# Fitting an antibody to a mannose transport protein

The starting design is an antibody Fv lying across several helices of its target, the mannose-specific IIA component of a Lactobacillus phosphotransferase system. All structures and effects on binding here come from computation, not experiment. Numbering runs sequentially along each chain.

Target: MVEIVLASHGDYCLGLKQTAEMITGPAENLSALSFRPGEDPEQYQHDLQEMIESRMQKGEVLLLIDLKGGTPYNMAMLTKQKLDFKVIAGANVPMLLSLLTSSPANASEAVEIALNQENWGIELEEMPQVKHRRILK

Starting design: VH: QVQLQQSGTELMRPGASVKISCKAFGYIYKYATINWMKQRPGQGLDWIGYIYPYSGGTTNNRKFKGKATLTVDRSSSTAYMELSSLTSEDSAVYYCARADGLLFRLAYWGQGTLVTVSA VL: DIVLTQSPTYLAVSLGQRATISCRASESVKLYPIQLLHWYQQKPGQPPKLLIYRASFLESGIPARFSGSGSRTDFTLTINPVETDDVATYYCQQTFSYPFTFGSGTKLEIK

A model of the two together, with the target as the first chain:
Amino acid sequence: MVEIVLASHGDYCLGLKQTAEMITGPAENLSALSFRPGEDPEQYQHDLQEMIESRMQKGEVLLLIDLKGGTPYNMAMLTKQKLDFKVIAGANVPMLLSLLTSSPANASEAVEIALNQENWGIELEEMPQVKHRRILK
Amino acid sequence: QVQLQQSGTELMRPGASVKISCKAFGYIYKYATINWMKQRPGQGLDWIGYIYPYSGGTTNNRKFKGKATLTVDRSSSTAYMELSSLTSEDSAVYYCARADGLLFRLAYWGQGTLVTVSA
Amino acid sequence: DIVLTQSPTYLAVSLGQRATISCRASESVKLYPIQLLHWYQQKPGQPPKLLIYRASFLESGIPARFSGSGSRTDFTLTINPVETDDVATYYCQQTFSYPFTFGSGTKLEIK
Repeated sequence: MVEIVLASHGDYCLGLKQTAEMITGPAENLSALSFRPGEDPEQYQHDLQEMIESRMQKGEVLLLIDLKGGTPYNMAMLTKQKLDFKVIAGANVPMLLSLLTSSPANASEAVEIALNQENWGIELEEMPQVKHRRILK
Repeated sequence: QVQLQQSGTELMRPGASVKISCKAFGYIYKYATINWMKQRPGQGLDWIGYIYPYSGGTTNNRKFKGKATLTVDRSSSTAYMELSSLTSEDSAVYYCARADGLLFRLAYWGQGTLVTVSA
Repeated sequence: DIVLTQSPTYLAVSLGQRATISCRASESVKLYPIQLLHWYQQKPGQPPKLLIYRASFLESGIPARFSGSGSRTDFTLTINPVETDDVATYYCQQTFSYPFTFGSGTKLEIK
């Protein structure tokens, strides 16, 4: 089972984990590490590395981060120099749900799921048109 | 280890009410639901509704509006379903089942409670 | 309400052969990439037992000879090979929209 690690500025990754687990139920392969104001980036890198090492004992690791750039991203890329795991920036709820519900066999497969734009769930939502629905009957 | 234990067989007369229980054992999960199903002899399953044991919030099938009332006693980890104004149409086995999360995979089932309504 | 139509209603299969049970939904049960259709086995005097969830995922403790496939409105439960322990009634269920609904059931017998 692919192990999913979430990292972010502030508590976005904790909210992401909570929202996903509210929908799917408990996810044993899901962990999160926030970078909070005033934290030492070197300590954050150490904590992130320990978390990833621990999860790697269970399976391949995919790290999802909030956005490219900033401390979570930079510390992840430093950690990636030492450890073999995949990193995706710009994670959201639909992406995470797709990963949790599809059970990818390895990290490469998980990356394919995460990068499939159909799984990003970003759409303009409009009301169904009454005329259109009658025509489709 | 999650387990659900239901109360025993109920022999009832028309017009009465009955309250059946579903006691939960095992881990607690905030977003778990206890779902209730009806199955008449030799027939399929009807979903009655569910309750969140943590909050007491319910969602009910309109087919059972006015018939079934779902409640919970958090202190005893027990969910209840009350069937009112019983008729022979209410004679069935009733199941409780637990799902963790909002995709409603019903992984854990009680053993069932037979309710028989006869004149 | 989403109606789930199962076929066949009754299925007789020789030991060691393949059994195939169909479930057709009156509307799509796809929530994004997730197929909200589940399969249960029920033996007389017992509660239903979850076999397959989200169309194709095998529940823990269920033998690998059970499998599920399908999407949107058309779903299939496959038992291969059929064993004597599989004599039961099988139900599909959708959890996409309220009210949640079950199929009418398929009884599996051994020839």

The heavy chain covers the end of one target helix, Gln18 to Thr24, and the following loop at Gly25 and Pro26. The light chain touches target Thr101 to Ser103 and Glu118 to Gly121. Each mutant is built on the best design so far, the incumbent, and compared with it.

## CDR-H3 and the light chain around target Thr101

How does a mutant with heavy Asp100Tyr, heavy Leu103Met and light Arg54Met bind compared with the incumbent?

Result: It is predicted to bind more weakly. In the incumbent, Asp100 rests on target Pro26, and Leu103 packs against Ile23 and Thr24 with a backbone hydrogen bond to Ile23. Arg54 donates a hydrogen bond to the target's Thr101 backbone, which methionine's side chain cannot do. The mutant has no reliable pose, and the changes cannot be judged separately.

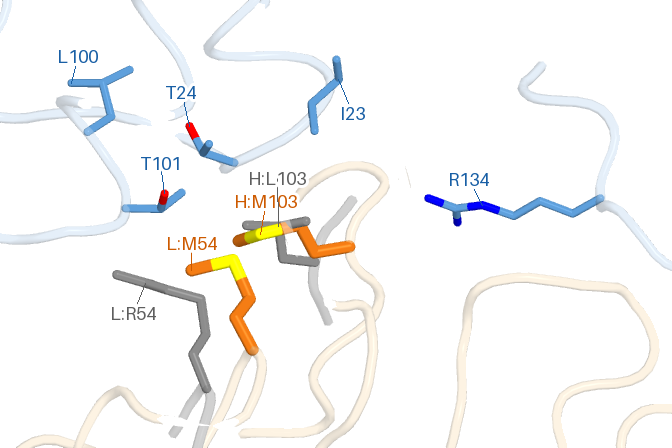
Heavy Leu103Met and light Arg54Met near target Ile23, Thr24 and Thr101, with old side chains gray, new ones orange and target residues blue. Only one of the repeated predictions is pictured each time, with dashes for its possible hydrogen bonds; the text counts only contacts that most of the models share.

If we introduce heavy Leu103Asn and light Ile34Ser, should the binder improve?

Result: No, expect a decline. Ile34, in CDR-L1, normally packs against target Thr101. Both changes replace hydrophobic packing residues with polar ones, a plausible cost, though the mutant's placement is too uncertain to confirm it.

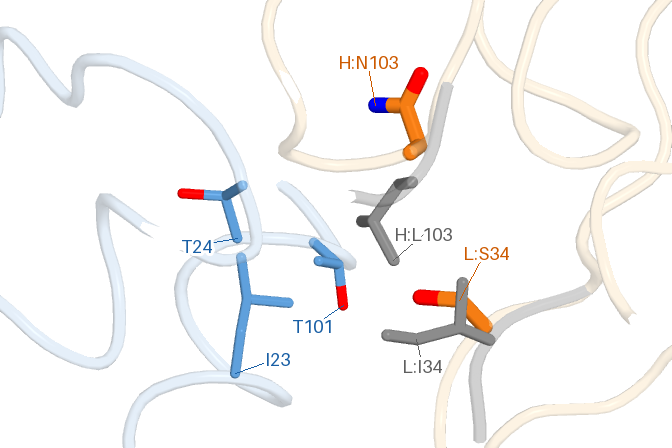
Heavy Leu103Asn and light Ile34Ser, overlaid on the earlier pose, near target Ile23, Thr24 and Thr101.

After light Phe57Val, how does binding compare?

Result: It is predicted to be worse. This CDR-L2 ring lies against target Ser102 and Ser103. Valine may be too short to cover them, but no dependable pose emerges.

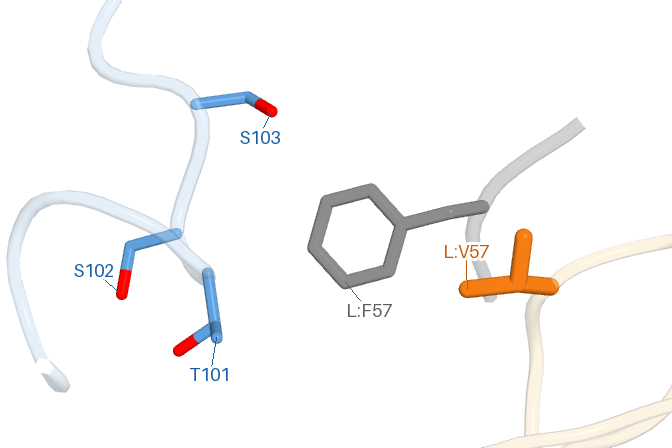
Light Phe57Val beside target Thr101, Ser102 and Ser103.

How does the heavy Leu103Phe mutant bind?

Result: More weakly, by prediction, and its position is unresolved. Phenylalanine is still hydrophobic, so the surface at target Ile23 and Thr24 may prefer leucine's size and branched shape.

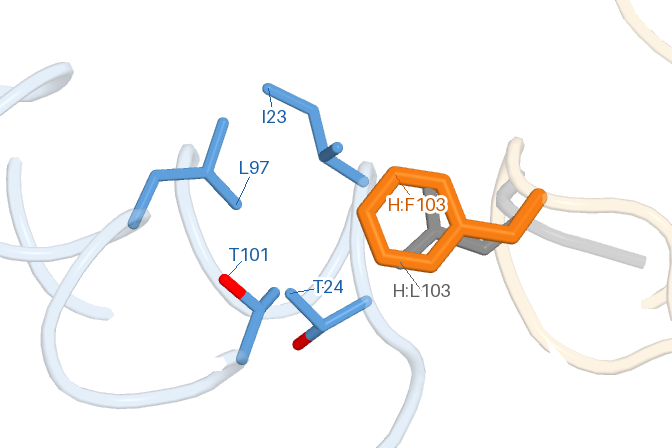
Heavy Leu103Phe near target Ile23, Thr24, Leu97 and Thr101.

## CDR-L1 and CDR-H2

Should light Pro33Ser improve the binder?

Result: Yes, a large improvement is expected. Proline only grazes target Ser98 and Asn119, whereas serine hydrogen-bonds to Asn119 through both backbone and side chain. It brings a hydroxyl and a backbone NH that proline lacks, and may let the loop resettle. Light Lys30 gains a salt bridge to target Glu118, while light Tyr32 stops packing on that residue. Ser33 is carried forward.

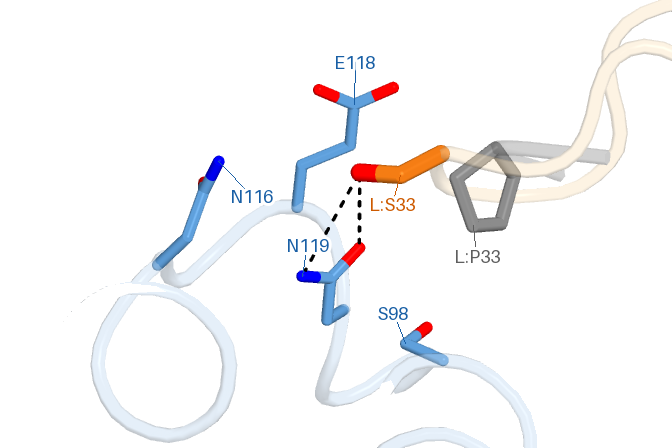
Light Pro33Ser near target Ser98, Glu118 and Asn119.

Following heavy Tyr52Trp and light Thr95Val, how does binding compare?

Result: It is predicted to be better. Tyr52 has no lasting target contact, but the larger tryptophan reaches target Met22, whose flexible, sulfur-containing side chain suits aromatic partners. Position 95, in CDR-L3, stays clear of the target. The new packing is a plausible cause, although neither change is tested alone. Both are kept.

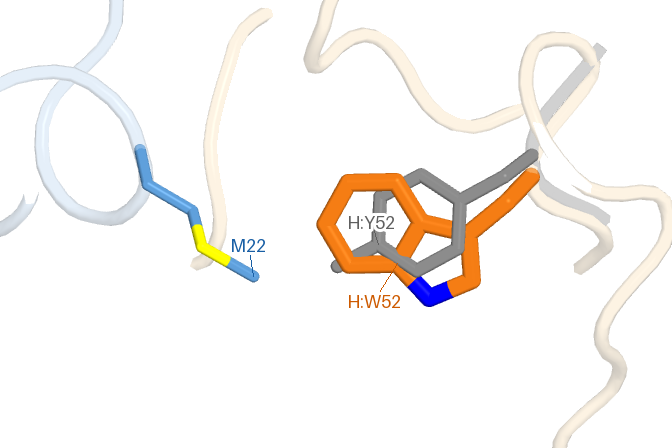
Heavy Tyr52Trp beside target Met22.

## Across the heavy and light loops

How does a mutant with heavy Tyr29Val, light Arg54Asn and light Phe57Tyr bind?

Result: Far more weakly, the model predicts. Tyr29, in CDR-H1, hydrogen-bonds to the target's Glu21 backbone and covers Gly25 and Pro26; valine keeps only Pro26. Asn54 loses arginine's bond to Thr101 and scarcely reaches it. Tyr57 adds a bond to the Ser102 backbone and packing on Ser103, but the pose shifts, and the two shortened side chains probably cost more than it gains.

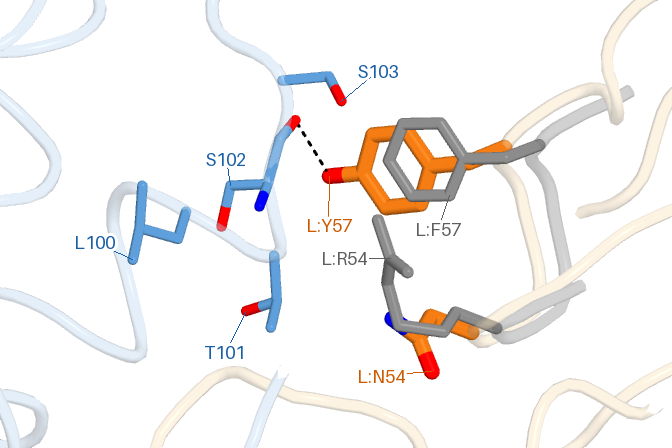
Light Phe57Tyr and Arg54Asn near target Thr101, Ser102 and Ser103.

Should heavy Ala107Gly with light Ser97Asp help?

Result: No, expect no meaningful difference. Neither position, in CDR-H3 and CDR-L3 respectively, has a steady target contact before or after. The incumbent stays.

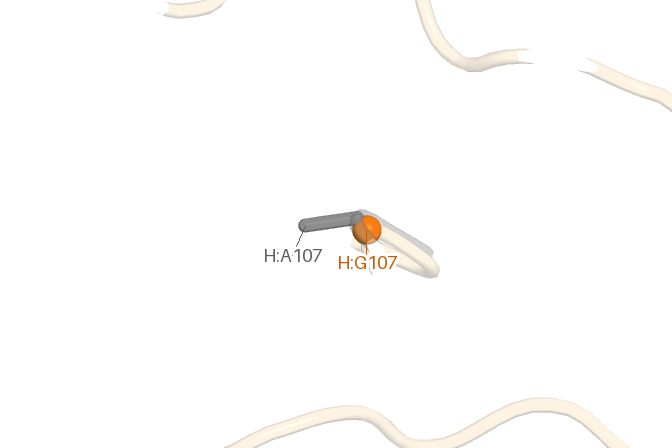
Heavy Ala107Gly, with no target residue close enough to draw.

After heavy Gly101Asn, light Tyr32Arg and light Ser33Asp, how does binding compare?

Result: It is predicted to be much worse, with no trustworthy pose. Gly101 skims target Met22 to Gly25, where a side chain may not fit easily. Tyr32 gives up a ring that packs on Pro94 and Gly121. Asp33 replaces the hydroxyl that bonds to Asn119 with a negative charge near Glu118. Any of these could contribute.

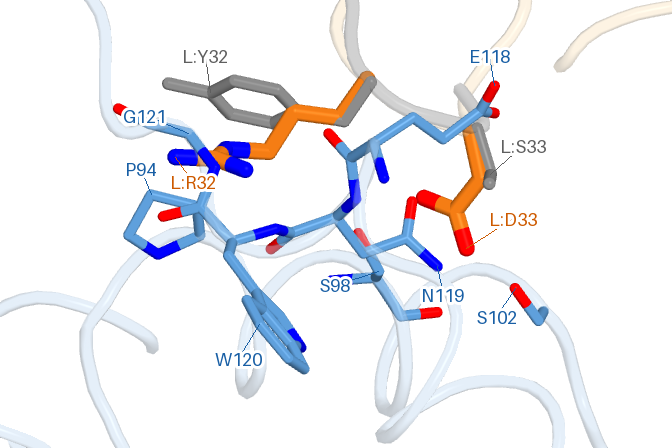
Light Tyr32Arg and Ser33Asp, overlaid on the earlier pose, near target Pro94, Glu118, Asn119 and Gly121.

How does the mutant with heavy Tyr31Pro and light Ser33Asp bind?

Result: Predicted binding is far weaker, and the model cannot place it confidently. Tyr31 hydrogen-bonds to target Gln18 and packs on Met22; proline has neither its hydroxyl nor its reach. Asp33 is again suspect, but again has company.

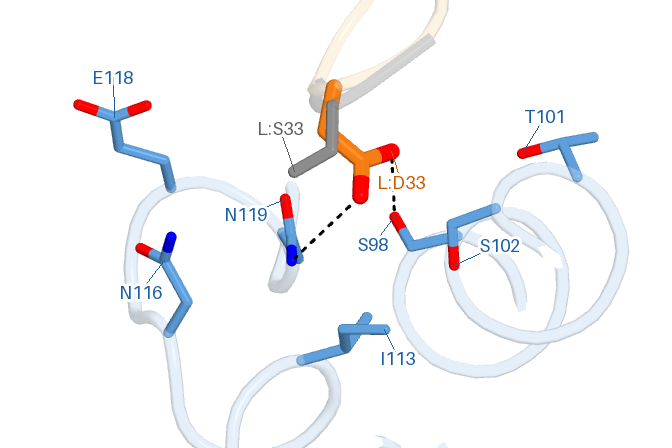
Light Ser33Asp near target Ser98, Glu118 and Asn119.

Should heavy Pro53Phe, light Ser97Asp and light Phe100Leu improve the binder?

Result: Yes, improvement is expected. None of these CDR-H2 and CDR-L3 positions holds a target contact, old or new. Elsewhere, heavy Tyr31 gains packing on target Glu21, heavy Asp100 a backbone hydrogen bond to Gly25, and light Tyr32 packing on Asn119. The loops may be settling differently, though the contacts do not reveal which change is responsible. All three are carried forward.

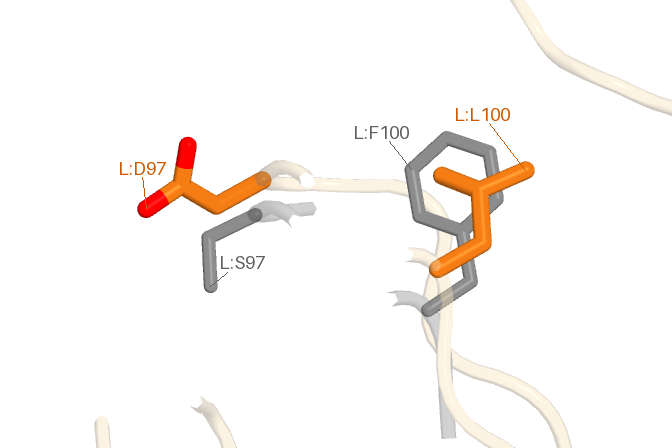
Light Ser97Asp and Phe100Leu, with no target residue near enough to show.

## Beside target Gly25 and Asn119

Following heavy Gly101Asp, how does binding compare?

Result: It is predicted to be worse. Where glycine brushed the helix end, aspartate packs on target Thr24, and heavy Leu102 gains packing on Met22. But two backbone hydrogen bonds vanish: heavy Asp100 to target Gly25, and heavy Leu103 to Ile23. Glycine's compactness or flexibility probably lets the loop make those bonds.

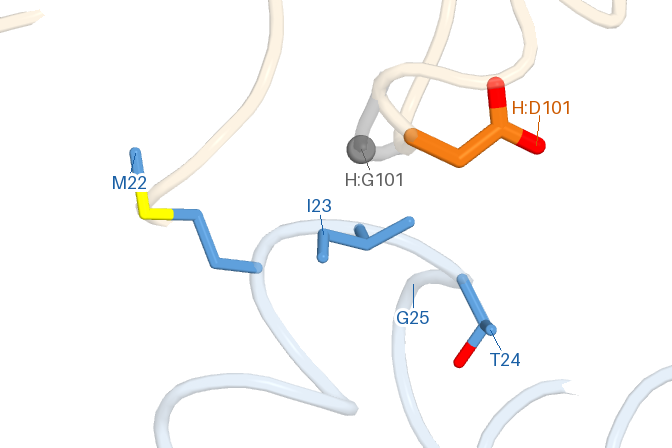
Heavy Gly101Asp beside target Met22, Ile23, Thr24 and Gly25.

How does a mutant with light Tyr32Leu, Ile34Phe and Arg54Gln bind?

Result: More weakly, according to the prediction. Leu32 keeps target Pro94 and Asn119 but loses Gly121. Phe34 packs on Leu97, Ser98 and Thr101 as isoleucine did, and Gln54 preserves the bond to Thr101. Light Ser33 loses a backbone bond to Glu118, while heavy Leu102 gains one to Met22. A looser CDR-L1 fit may be the cause.

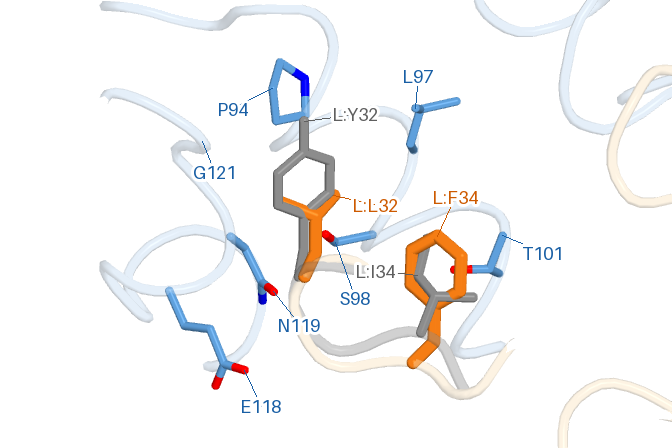
Light Tyr32Leu and Ile34Phe near target Pro94, Leu97, Thr101, Asn119 and Gly121.

Should heavy Asp100Glu improve the binder?

Result: No, expect about the same binding. Glutamate retains the packing on target Pro26 and the bond to Gly25, which uses only backbone atoms. The incumbent keeps aspartate.

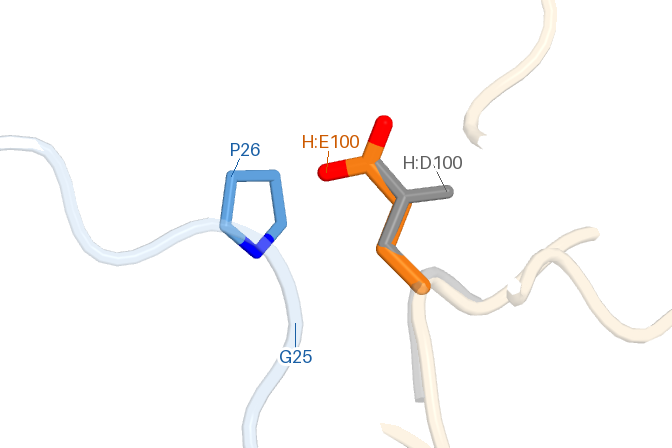
Heavy Asp100Glu beside target Gly25 and Pro26.

After heavy Tyr31Leu, heavy Gly101Trp and light Ser33Tyr, how does binding compare?

Result: It is predicted to be far worse. Leucine cannot supply Tyr31's hydrogen bond to target Gln18, and bulky rings replace small residues beside target Ile23 and Asn119. Crowding seems likely, but without a credible pose that remains an inference.

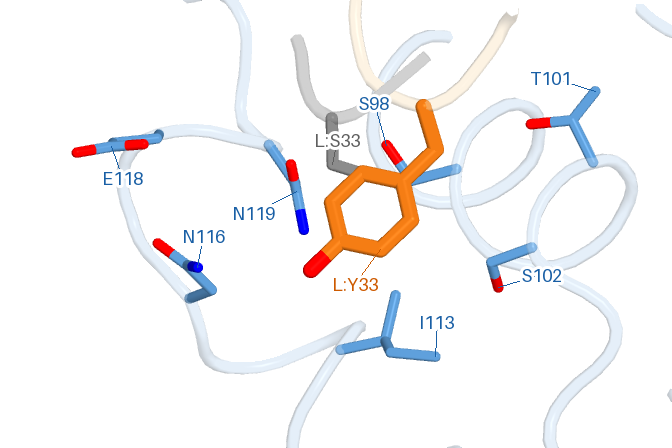
Light Ser33Tyr near target Ser98, Glu118 and Asn119.

## What this target wants

The best design carries heavy Tyr52Trp and Pro53Phe with light Pro33Ser, Thr95Val, Ser97Asp and Phe100Leu. Its modelled interface is confident, and it is predicted to bind far better than the start.

Final design: VH: QVQLQQSGTELMRPGASVKISCKAFGYIYKYATINWMKQRPGQGLDWIGYIWFYSGGTTNNRKFKGKATLTVDRSSSTAYMELSSLTSEDSAVYYCARADGLLFRLAYWGQGTLVTVSA VL: DIVLTQSPTYLAVSLGQRATISCRASESVKLYSIQLLHWYQQKPGQPPKLLIYRASFLESGIPARFSGSGSRTDFTLTINPVETDDVATYYCQQVFDYPLTFGSGTKLEIK

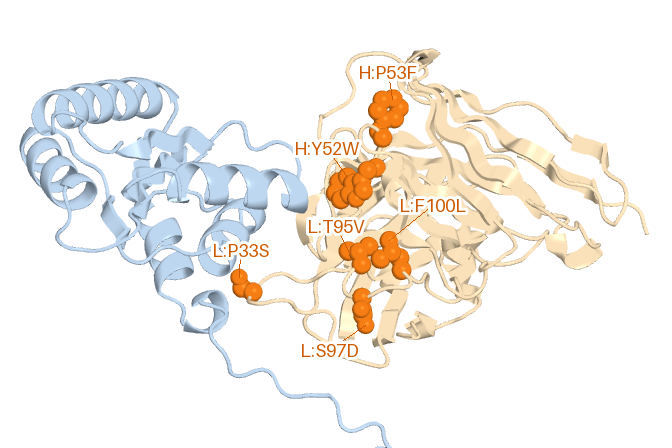
The final complex, with the target pale blue, the binder pale orange and side chains that differ from the start as orange spheres.

On the heavy chain, the predictions favor aromatics along the target's Gln18 to Pro26 stretch: tyrosines at 29 and 31 to pack and hydrogen-bond, and probably tryptophan at 52 against Met22. CDR-H3 grips the helix end with backbone bonds from positions 100, 102 and 103. It fares best with glycine at 101 and leucine at 103, while 100 accepts aspartate or glutamate.

On the light chain, the clearest preference is serine at 33, bonding to target Asn119 while Lys30 pairs with Glu118. The favored design also has an aromatic at 32, a hydrophobic residue at 34, a hydrogen-bond donor at 54 long enough to reach target Thr101, and a ring at 57 over Ser102.

The predictions argue against adding a side chain at heavy 101, replacing heavy Leu103 or shrinking light Phe57. Charge or bulk at light 33 and loss of the heavy CDR-H1 tyrosines also look unfavorable, though those changes were only tested in combination.